Mutating a nanobody against an AsnC/Lrp domain protein

Target, an AsnC/Lrp ligand binding domain-containing protein from Legionellaceae: MADWNSVVFLKTKGSWTDTDKVSKWPGVKQIWSTSGDWDWCIKLDKEHSTPEKTEEFVAKLRQADWVSNTESNWWREVYSK

Starting nanobody: QVQLQESGGGSVQAGGSLRLSCVASGSISSVFIMDWYRQAPGKQRELVAGILSNGRTYYGDFVKGRFTISRDNAKNTVYLQMDSLKPEDTAVYYCAADLYLPSGRRRQYWGHGTQVTVSS

This is the structural model for those sequences.
């Protein structure tokens, strides 16, 4: 998993977003808005992509009253321009 | 293939206690996170409690020390001790687990829920 980043998908409760505050949380590298079953996709930096750091990040999200659910995965870049 | 089964729900008078259990079964490599959520009629689902792989716990704000989550790693089981119950705690309580599968993938599973009813 050394080359992998944790990616956390989340679903919000309604249309409210708090991107400015979440972008300042330790370990957040990128945030995308999505149009599928999830509302946000958050990519963590390498240091925070360990299982231990990822589960702490997820716990913080799940405690936020505007978050209804999360699911996390690992992503590895295979190609980019 | 993977199933979560809640138990321990029921009816109790305000001020009473209940203990919920949730067992994860099937082809599981290990447990990542286990949580309890609840949903009352007409309301959105909300976090009750969660427990991390290292045993650290977290709670929804409304819990205020009244509930305690714990787990038995050997049995892939999570418990929710609910004390000082209030009518506002009436809801269906769902177990959720983020699990590692033998494939190495992380997957989230949900139980079917167990009803908790607190009478005033």
């Amino acid at each position: 998993m050394a080359d992998w980043n944790s990616v956390v998908f989340l679903k919000t409760k309604g249309s409210w977003t708090d991107t400015d505050k979440v972008s300042k949380w330790p370990g957040v590298k990128q945030i995308w808005s999505t149009s599928g079953d999830w509302d946000w996709c958050i990519k963590l930096d390498k240091e925070h992509s360990t299982p231990e750091k990822t589960e702490e990040f997820v716990a913080k999200l799940r405690q936020a009253d505007w978050v209804s659910n999360t699911e996390s995965n690992w992503w590895r870049e295979v190609y980019s321009k | 293939q993977v199933q979560l089964q809640e138990s321990g729900g029921g009816s109790v008078q305000a001020g009473g206690s209940l203990r919920l259990s949730c067992v994860a079964s099937g082809s599981i490599s290990s447990v990542f996170i286990m949580d309890w959520y609840r949903q009352a009629p007409g309301k959105q689902r909300e976090l009750v409690a969660g427990i991390l792989s290292n045993g650290r716990t977290y709670y929804g704000d409304f819990v205020k020390g009244r509930f305690t989550i714990s787990r038995d790693n050997a049995k892939n089981t999570v418990y929710l001790q609910m004390d000082s119950l209030k009518p506002e705690d009436t809801a269906v309580y769902y177990c959720a687990a983020d699990l590692y599968l033998p494939s190495g993938r992380r997957r989230q599973y949900w139980g079917h829920g167990t009803q908790v009813t607190v009478s005033s």

All structures and outcomes here are computed predictions, not laboratory measurements. Numbering runs sequentially along each chain, without an antibody scheme, and every mutation is in the binder.

The site spans a target helix, from Pro51 to Gln63, and a strand, from Ser68 to Trp74. In the binder's CDR1 loop, Phe32 rests on target Pro51, Thr54 and Glu55, and Ile33 on target Glu55 and Val58. In CDR2, Leu52 and Tyr58 lie against the helix, Ser53 hydrogen bonds to target Glu55, and Arg56 pairs with target Glu56. Binder Asp35 and Asp98 both form salt bridges to target Arg62, while Tyr100, Arg106 and Gln108 of CDR3 meet the strand. This nanobody is our initial working design, and it gives way only to a variant predicted to bind better.

We begin with p.Phe32Tyr/p.Asp35Gln/p.Tyr58Asn, which is predicted to hurt binding badly. The variant has no reliable modelled position on the target, so we must reason from the old contacts. Glutamine removes one negative charge facing target Arg62, and asparagine offers target Ala59 and Gln63 less surface than a ring. Either loss could matter.

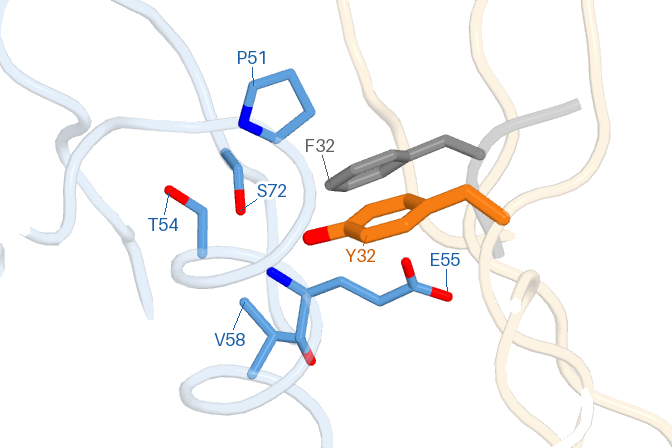
Close-up of p.Phe32Tyr, with the old side chain gray, the new one orange, and target residues including Pro51, Thr54 and Glu55 blue. These views use one predicted model apiece and draw its polar contacts as dashes; the discussion ignores those that don't recur across predictions.

Set against the working design, p.Leu52Lys/p.Asn54Arg/p.Gly104Glu is a far weaker predicted binder. Positive charges might seem suited to target Glu55 and Glu56, but binder Leu52 packs against those residues and target Ala59, and lysine may replace that packing poorly. The new contacts are too uncertain to tell.

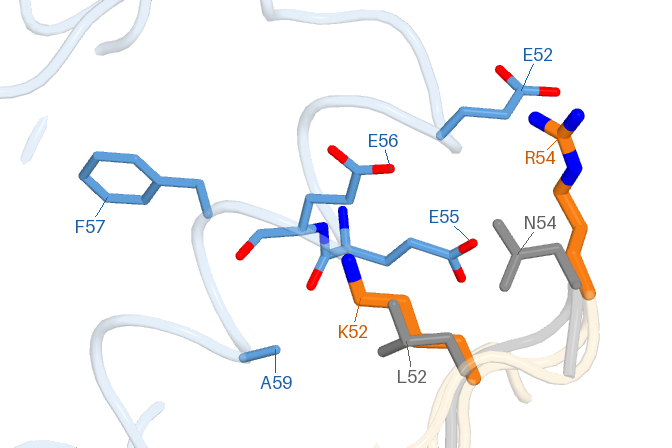
Mutations p.Leu52Lys/p.Asn54Arg with target Glu52, Glu55, Glu56 and Ala59.

The p.Asp98Ser/p.Tyr100Phe/p.Arg106Ser design is expected to associate much less readily than the working design, and its placement is unresolved. Serine cannot keep the salt bridge from binder position 98 to target Arg62, and at 106 it is probably too short to follow target Ser72, Asn73 and Trp74 as arginine does.

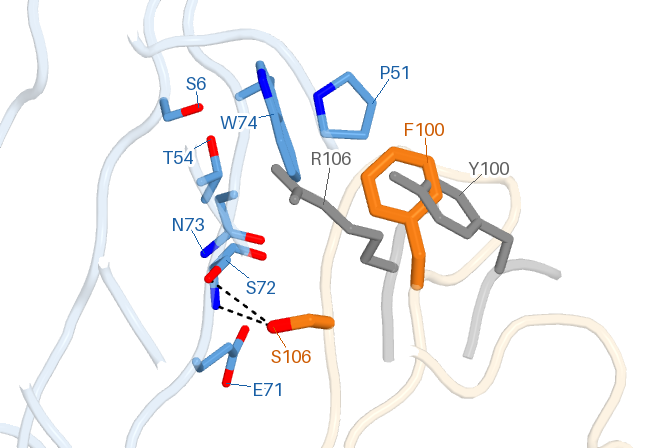
Mutations p.Tyr100Phe/p.Arg106Ser with target Ser72, Asn73 and Trp74.

For p.Phe32Ile/p.Arg56Gln/p.Tyr100Asn, the computed result is far weaker binding, with no dependable structure. Two binder rings disappear, one from the start of the target helix and one from target Trp74, along with the salt bridge to target Glu56. Lost aromatic packing is a plausible cause, though the effects cannot be separated.

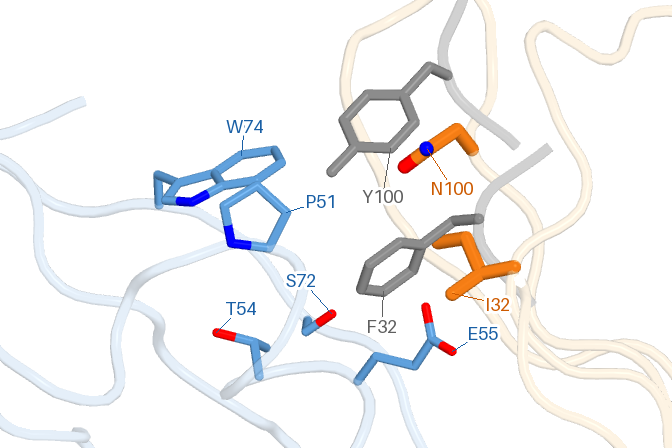
Mutations p.Phe32Ile/p.Tyr100Asn with target Pro51, Glu55 and Trp74.

With p.Phe32Tyr/p.Ile33Leu/p.Arg56Tyr in place, predicted binding falls steeply. Leucine branches differently from the isoleucine that sits on target Glu55 and Val58, and a bulky neutral ring replaces the charge facing target Glu56. Shape may be the problem, but no trustworthy pose is available to explain so large a drop.

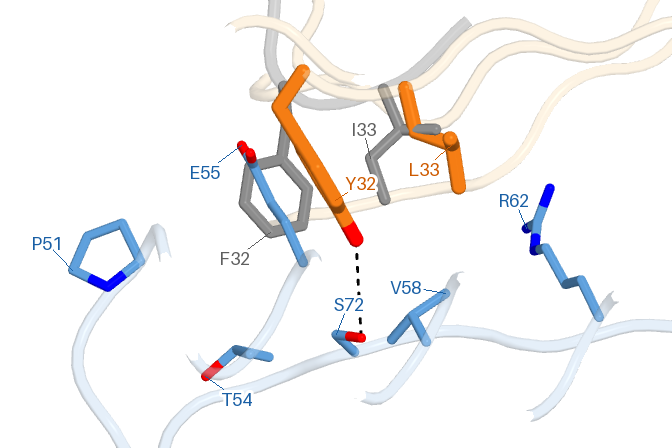
Mutations p.Phe32Tyr/p.Ile33Leu with target Pro51, Glu55 and Val58.

Next we evaluate p.Asp35Leu/p.Arg56Gly/p.Arg106Glu, which severely harms modelled binding and leaves the complex undefined. The binder gives up salt bridges to target Arg62 and Glu56 and reverses a charge along the strand. Leucine beside target Arg62 could be costly, since a buried charge needs polar partners.

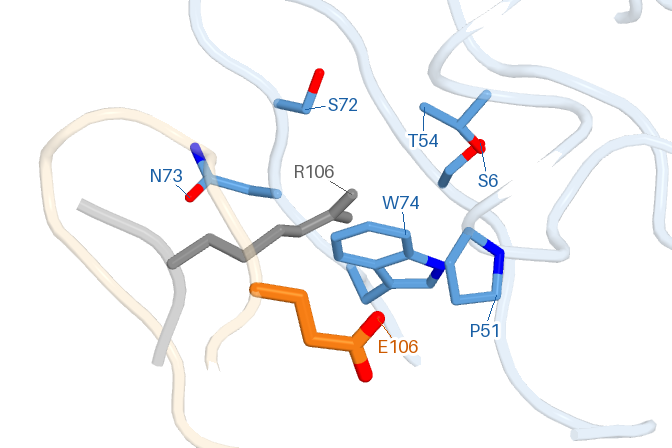
Mutation p.Arg106Glu with target Ser72, Asn73 and Trp74.

Compared with the working design, p.Phe32Tyr/p.Ile33Glu/p.Arg106Leu is predicted to be a much weaker binder. Its geometry is uncertain, but glutamate at binder position 33 would probably repel target Glu55, on which the isoleucine rests. Leucine at 106 also lacks the groups that hydrogen bond to target Ser72 and Asn73.

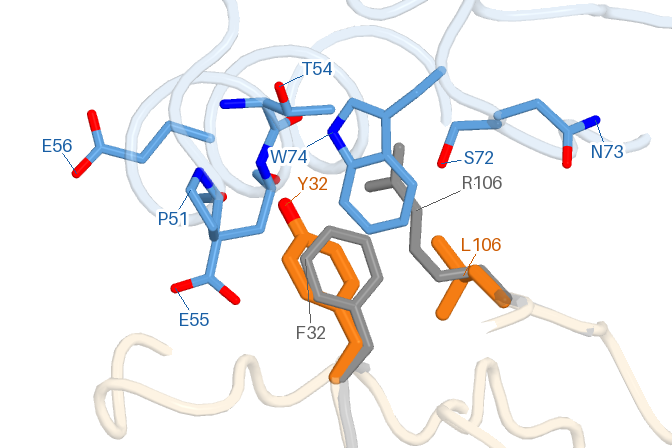
Mutations p.Phe32Tyr/p.Arg106Leu with target Pro51, Glu55, Ser72 and Trp74.

The nanobody carrying p.Asp35Tyr/p.Ser53Tyr/p.Arg106Trp associates far less readily in the prediction and finds no convincing pose. Large rings replace side chains that make polar bonds to target Arg62, Glu55 and Ser72. They may both break those bonds and crowd the interface.

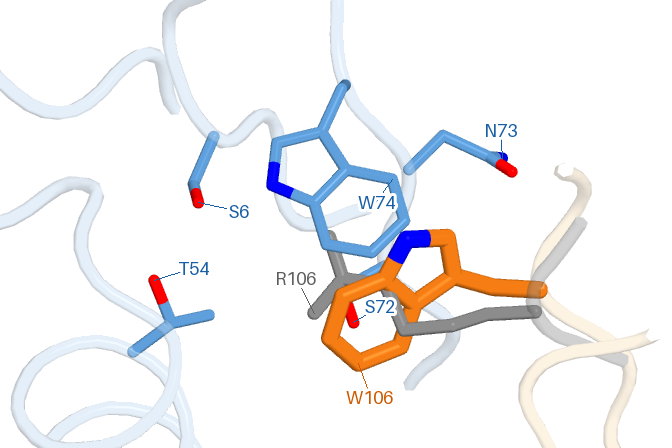
Mutation p.Arg106Trp with target Ser72, Asn73 and Trp74.

Computing p.Ile33His/p.Asn54His/p.Arg106Lys gives tighter binding. Binder His33 keeps isoleucine's packing on target Glu55 and Val58, extends it to Ala59, and adds a hydrogen bond to the Glu55 backbone. Binder His54, like the asparagine before it, only grazes the helix. Binder Lys106 gives up target Asn73 but stays on Trp74 and bonds to both the side chain and backbone of Ser72.

Elsewhere, the backbone of binder Tyr59 gains a hydrogen bond to target Gln63, binder Arg56 settles against target Glu56, and binder Phe32 leaves target Pro51. Histidine and lysine may suit these spots because each can pack and donate a hydrogen bond, although no single mutation can take the credit. All three pass into the working design.

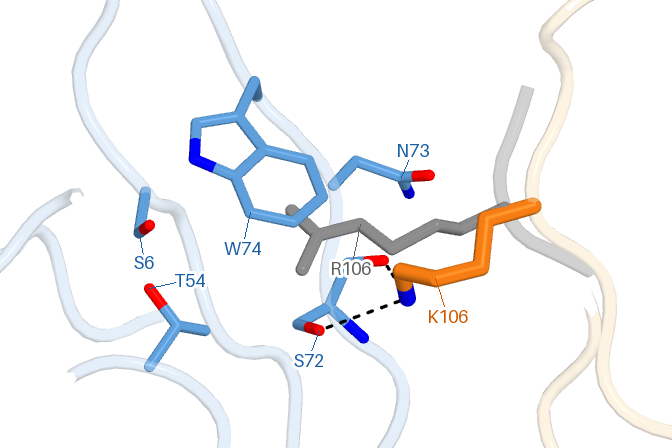
Mutation p.Arg106Lys with target Ser72, Asn73 and Trp74.

With p.Phe32Arg/p.His54Ser/p.Asp98Asn added, expected binding drops sharply, and the new contacts cannot be read. Asparagine has roughly aspartate's shape without its charge, so it would give up the salt bridge to target Arg62. Losing the binder ring that lies on target Thr54 and Glu55 may add to the cost.

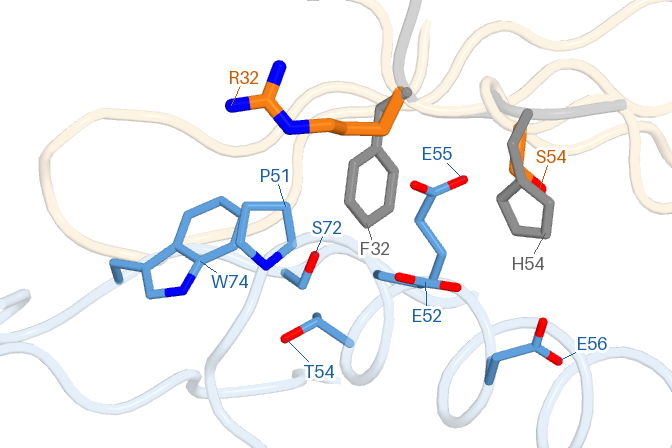
Mutations p.Phe32Arg/p.His54Ser with target Thr54, Glu55 and Glu56.

We then evaluate p.Phe32Tyr/p.Arg56Gly/p.Tyr100Phe, which helps predicted binding. Where binder Phe32 only leans on target Thr54 and Glu55, Tyr32 hydrogen bonds to the backbone of target Pro51 and Glu55 and packs against both, as well as Trp74. Binder Phe100 stays on target Trp74, so that contact needs no hydroxyl.

Binder Gly56 makes no lasting contact, which suggests that the old salt bridge to target Glu56 is dispensable. Binder His33 also loses its hydrogen bond and its contact with target Val58, and binder Leu52 leaves target Glu56. All three mutations are carried forward. Each has already appeared in a much poorer design, a reminder that a combination's result is no verdict on its members.

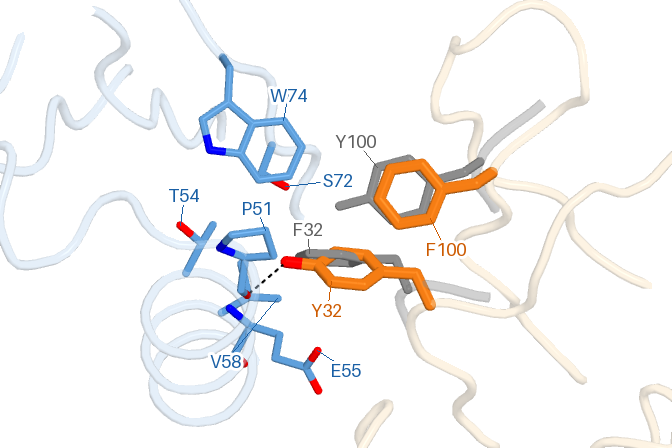
Mutations p.Phe32Tyr/p.Tyr100Phe with target Pro51, Glu55 and Trp74.

Against this new working design, p.Tyr32Phe/p.Asp35Glu/p.Gln108Arg is a far weaker modelled binder. Binder Phe32 loses tyrosine's hydrogen bonds and its contact with target Trp74, while binder Glu35 keeps the salt bridge to target Arg62. Binder Arg108 still bonds to target Asn69, but drops the bond to the Thr70 backbone and brings a positive charge up against Arg62. That repulsion is a likely contributor.

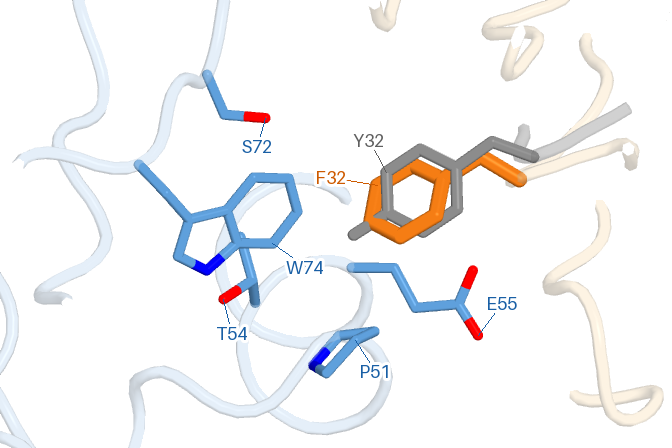
Mutation p.Tyr32Phe with target Pro51, Glu55 and Trp74.

The p.His33Arg/p.His54Leu/p.Phe100Leu variant is predicted to associate much less readily, with no settled orientation. Arginine may be too long for the space binder His33 fills against target Glu55, despite the complementary charge. Leucine at binder position 100 also removes the ring that meets target Trp74.

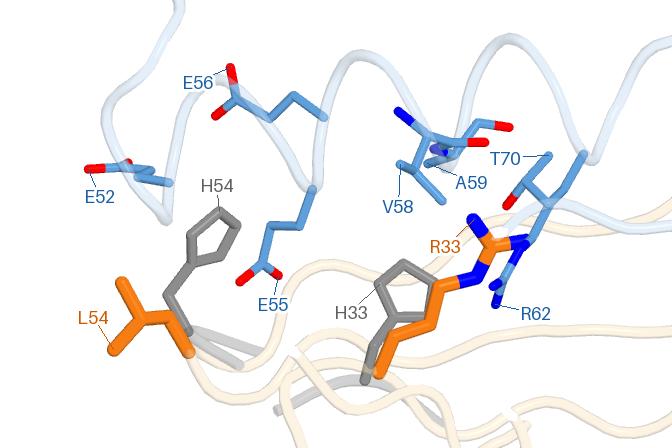
Mutations p.His33Arg/p.His54Leu with target Glu55, Glu56, Val58 and Arg62.

For p.Tyr32Phe/p.His33Ile/p.Tyr59Phe, computed binding is about unaltered. Binder Phe32 again lacks the backbone hydrogen bonds, but Ile33 regains target Val58 and binder Leu52 regains target Glu56. Either ring at binder position 59 merely brushes target Gln63. Recovered packing may offset the lost bonds, and the hydroxyl of binder Tyr32 appears not to be essential. The working design stays as it is.

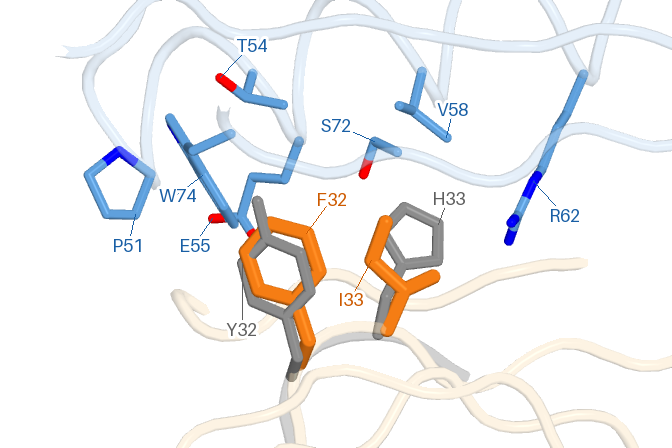
Mutations p.Tyr32Phe/p.His33Ile with target Pro51, Glu55 and Val58.

With p.His54Val/p.Tyr59Trp/p.Phe100Tyr in place, modelled binding falls a long way and no credible complex emerges. The old contacts do not explain this. Binder His54 and Tyr59 hardly reach the target, and tyrosine at binder position 100 packs against target Trp74 in earlier designs.

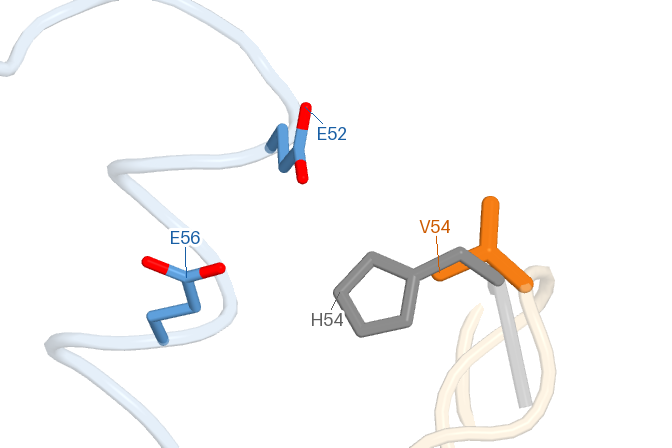
Mutation p.His54Val with target Glu52 and Glu56.

Evaluating p.Tyr32His/p.His54Tyr/p.Phe100Tyr shows serious harm to predicted binding. The smaller histidine may fail to span target Pro51, Glu55 and Trp74 as binder Tyr32 does. With the pose in doubt, the larger ring at binder position 54 and the restored hydroxyl at 100 remain possible causes too.

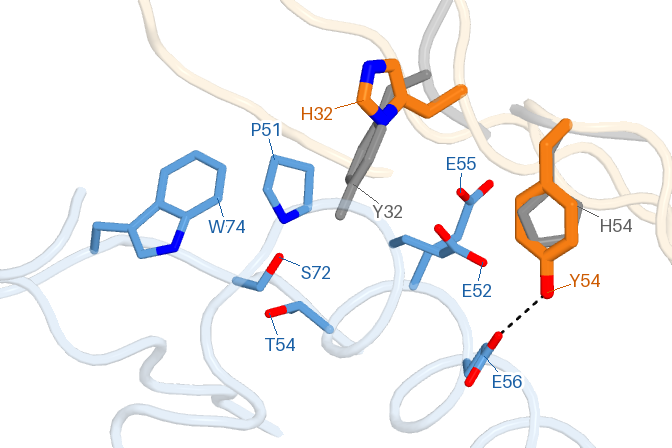
Mutations p.Tyr32His/p.His54Tyr with target Pro51, Glu52, Glu55 and Trp74.

The p.Tyr32His/p.Leu52Arg/p.Ser53Arg design is expected to associate far less readily than the working design and cannot be placed reliably. All three replaced residues touch target Glu55, with binder Ser53 bonding through both backbone and side chain. This acidic patch seems to depend more on close fit than on added positive charge.

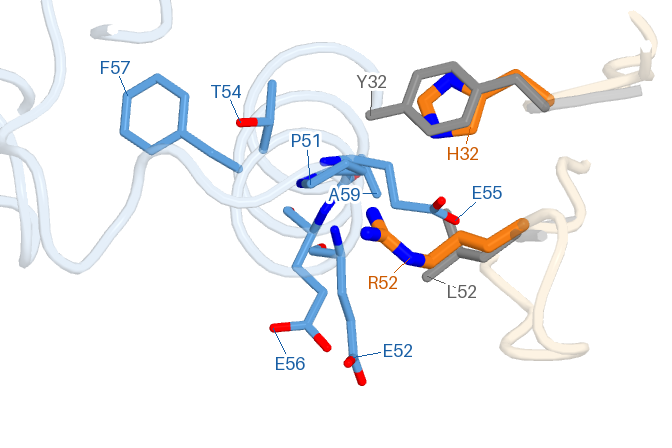
Mutations p.Tyr32His/p.Leu52Arg with target Pro51, Glu55 and Glu56.

The computation for p.His54Phe/p.Asp98Glu/p.Phe100Tyr returns much weaker binding and no clear pose. Glutamate keeps the charge of binder Asp98, but its extra carbon may misalign the salt bridge to target Arg62. However, every design that replaces binder His54 while restoring Tyr100 fares poorly, so the longer acid need not be responsible.

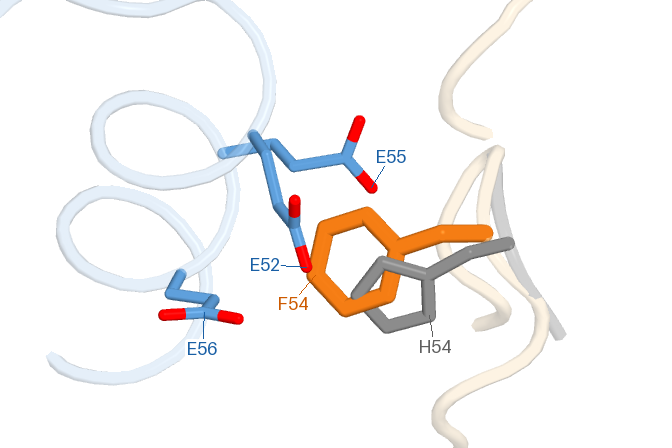
Mutation p.His54Phe with target Glu52, Glu55 and Glu56.

With p.Tyr32Leu/p.Asp35Leu/p.Leu52Asp, predicted binding falls heavily. The new arrangement is unknown, but the leucines can reproduce neither tyrosine's hydrogen bonds to the target helix nor aspartate's salt bridge to target Arg62. Binder Asp52 probably also repels target Glu55, where leucine used to rest.

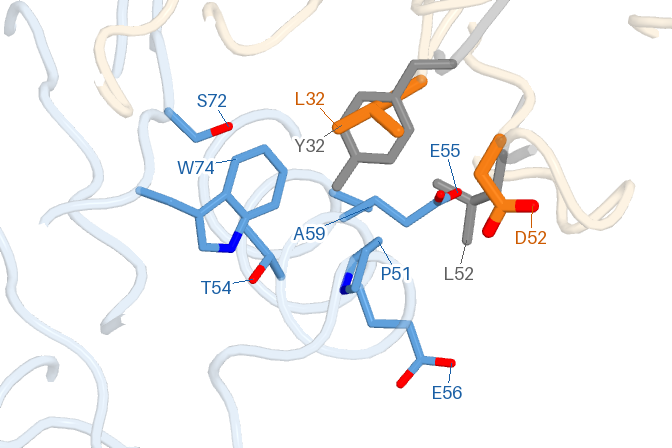
Mutations p.Tyr32Leu/p.Leu52Asp with target Pro51, Glu55 and Glu56.

The best design overall is therefore p.Phe32Tyr/p.Ile33His/p.Asn54His/p.Arg56Gly/p.Tyr100Phe/p.Arg106Lys. It is predicted to bind far better than the starting nanobody, and its interface is modelled with moderate confidence.

Final sequence: QVQLQESGGGSVQAGGSLRLSCVASGSISSVYHMDWYRQAPGKQRELVAGILSHGGTYYGDFVKGRFTISRDNAKNTVYLQMDSLKPEDTAVYYCAADLFLPSGRKRQYWGHGTQVTVSS

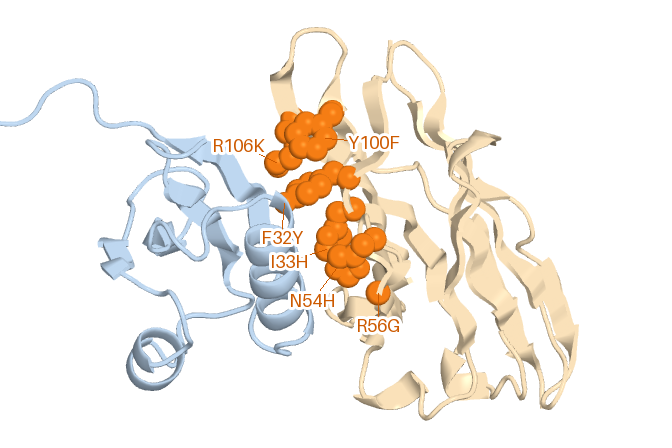
The final complex, with the target pale blue, the binder pale orange, and side chains that differ from the start as orange spheres.

Against this target, the predictions favor a binder that meets target Arg62 with two acids, Asp35 and Asp98. Every design altering either does much worse, although always alongside other mutations. Around target Glu55, they favor binder Leu52 for packing, a small hydrogen-bonding Ser53, and a six-membered ring at 32. Binder Tyr32 with His33 serves well, and a design pairing Phe32 with Ile33 does about equally.

Along the target strand, the preferred binder residues are Phe100 against Trp74, the long, positive Lys106 at Ser72, and the neutral Gln108 bonding to Asn69 and Thr70. Binder Tyr58 covers target Ala59 and Gln63. The unmutated framework contributes too, with Gln44 and Arg45 bonding to target Lys13, Arg45 to target Ser68, and Leu47 resting on target Gln63. Binder position 56 can do without a side chain, while His54 is worth keeping even though its contacts do not show why.

The predictions argue against combinations that put like charges near target Arg62 or Glu55, strip the rings from binder positions 32 and 100, or crowd the acidic part of the helix with long basic side chains.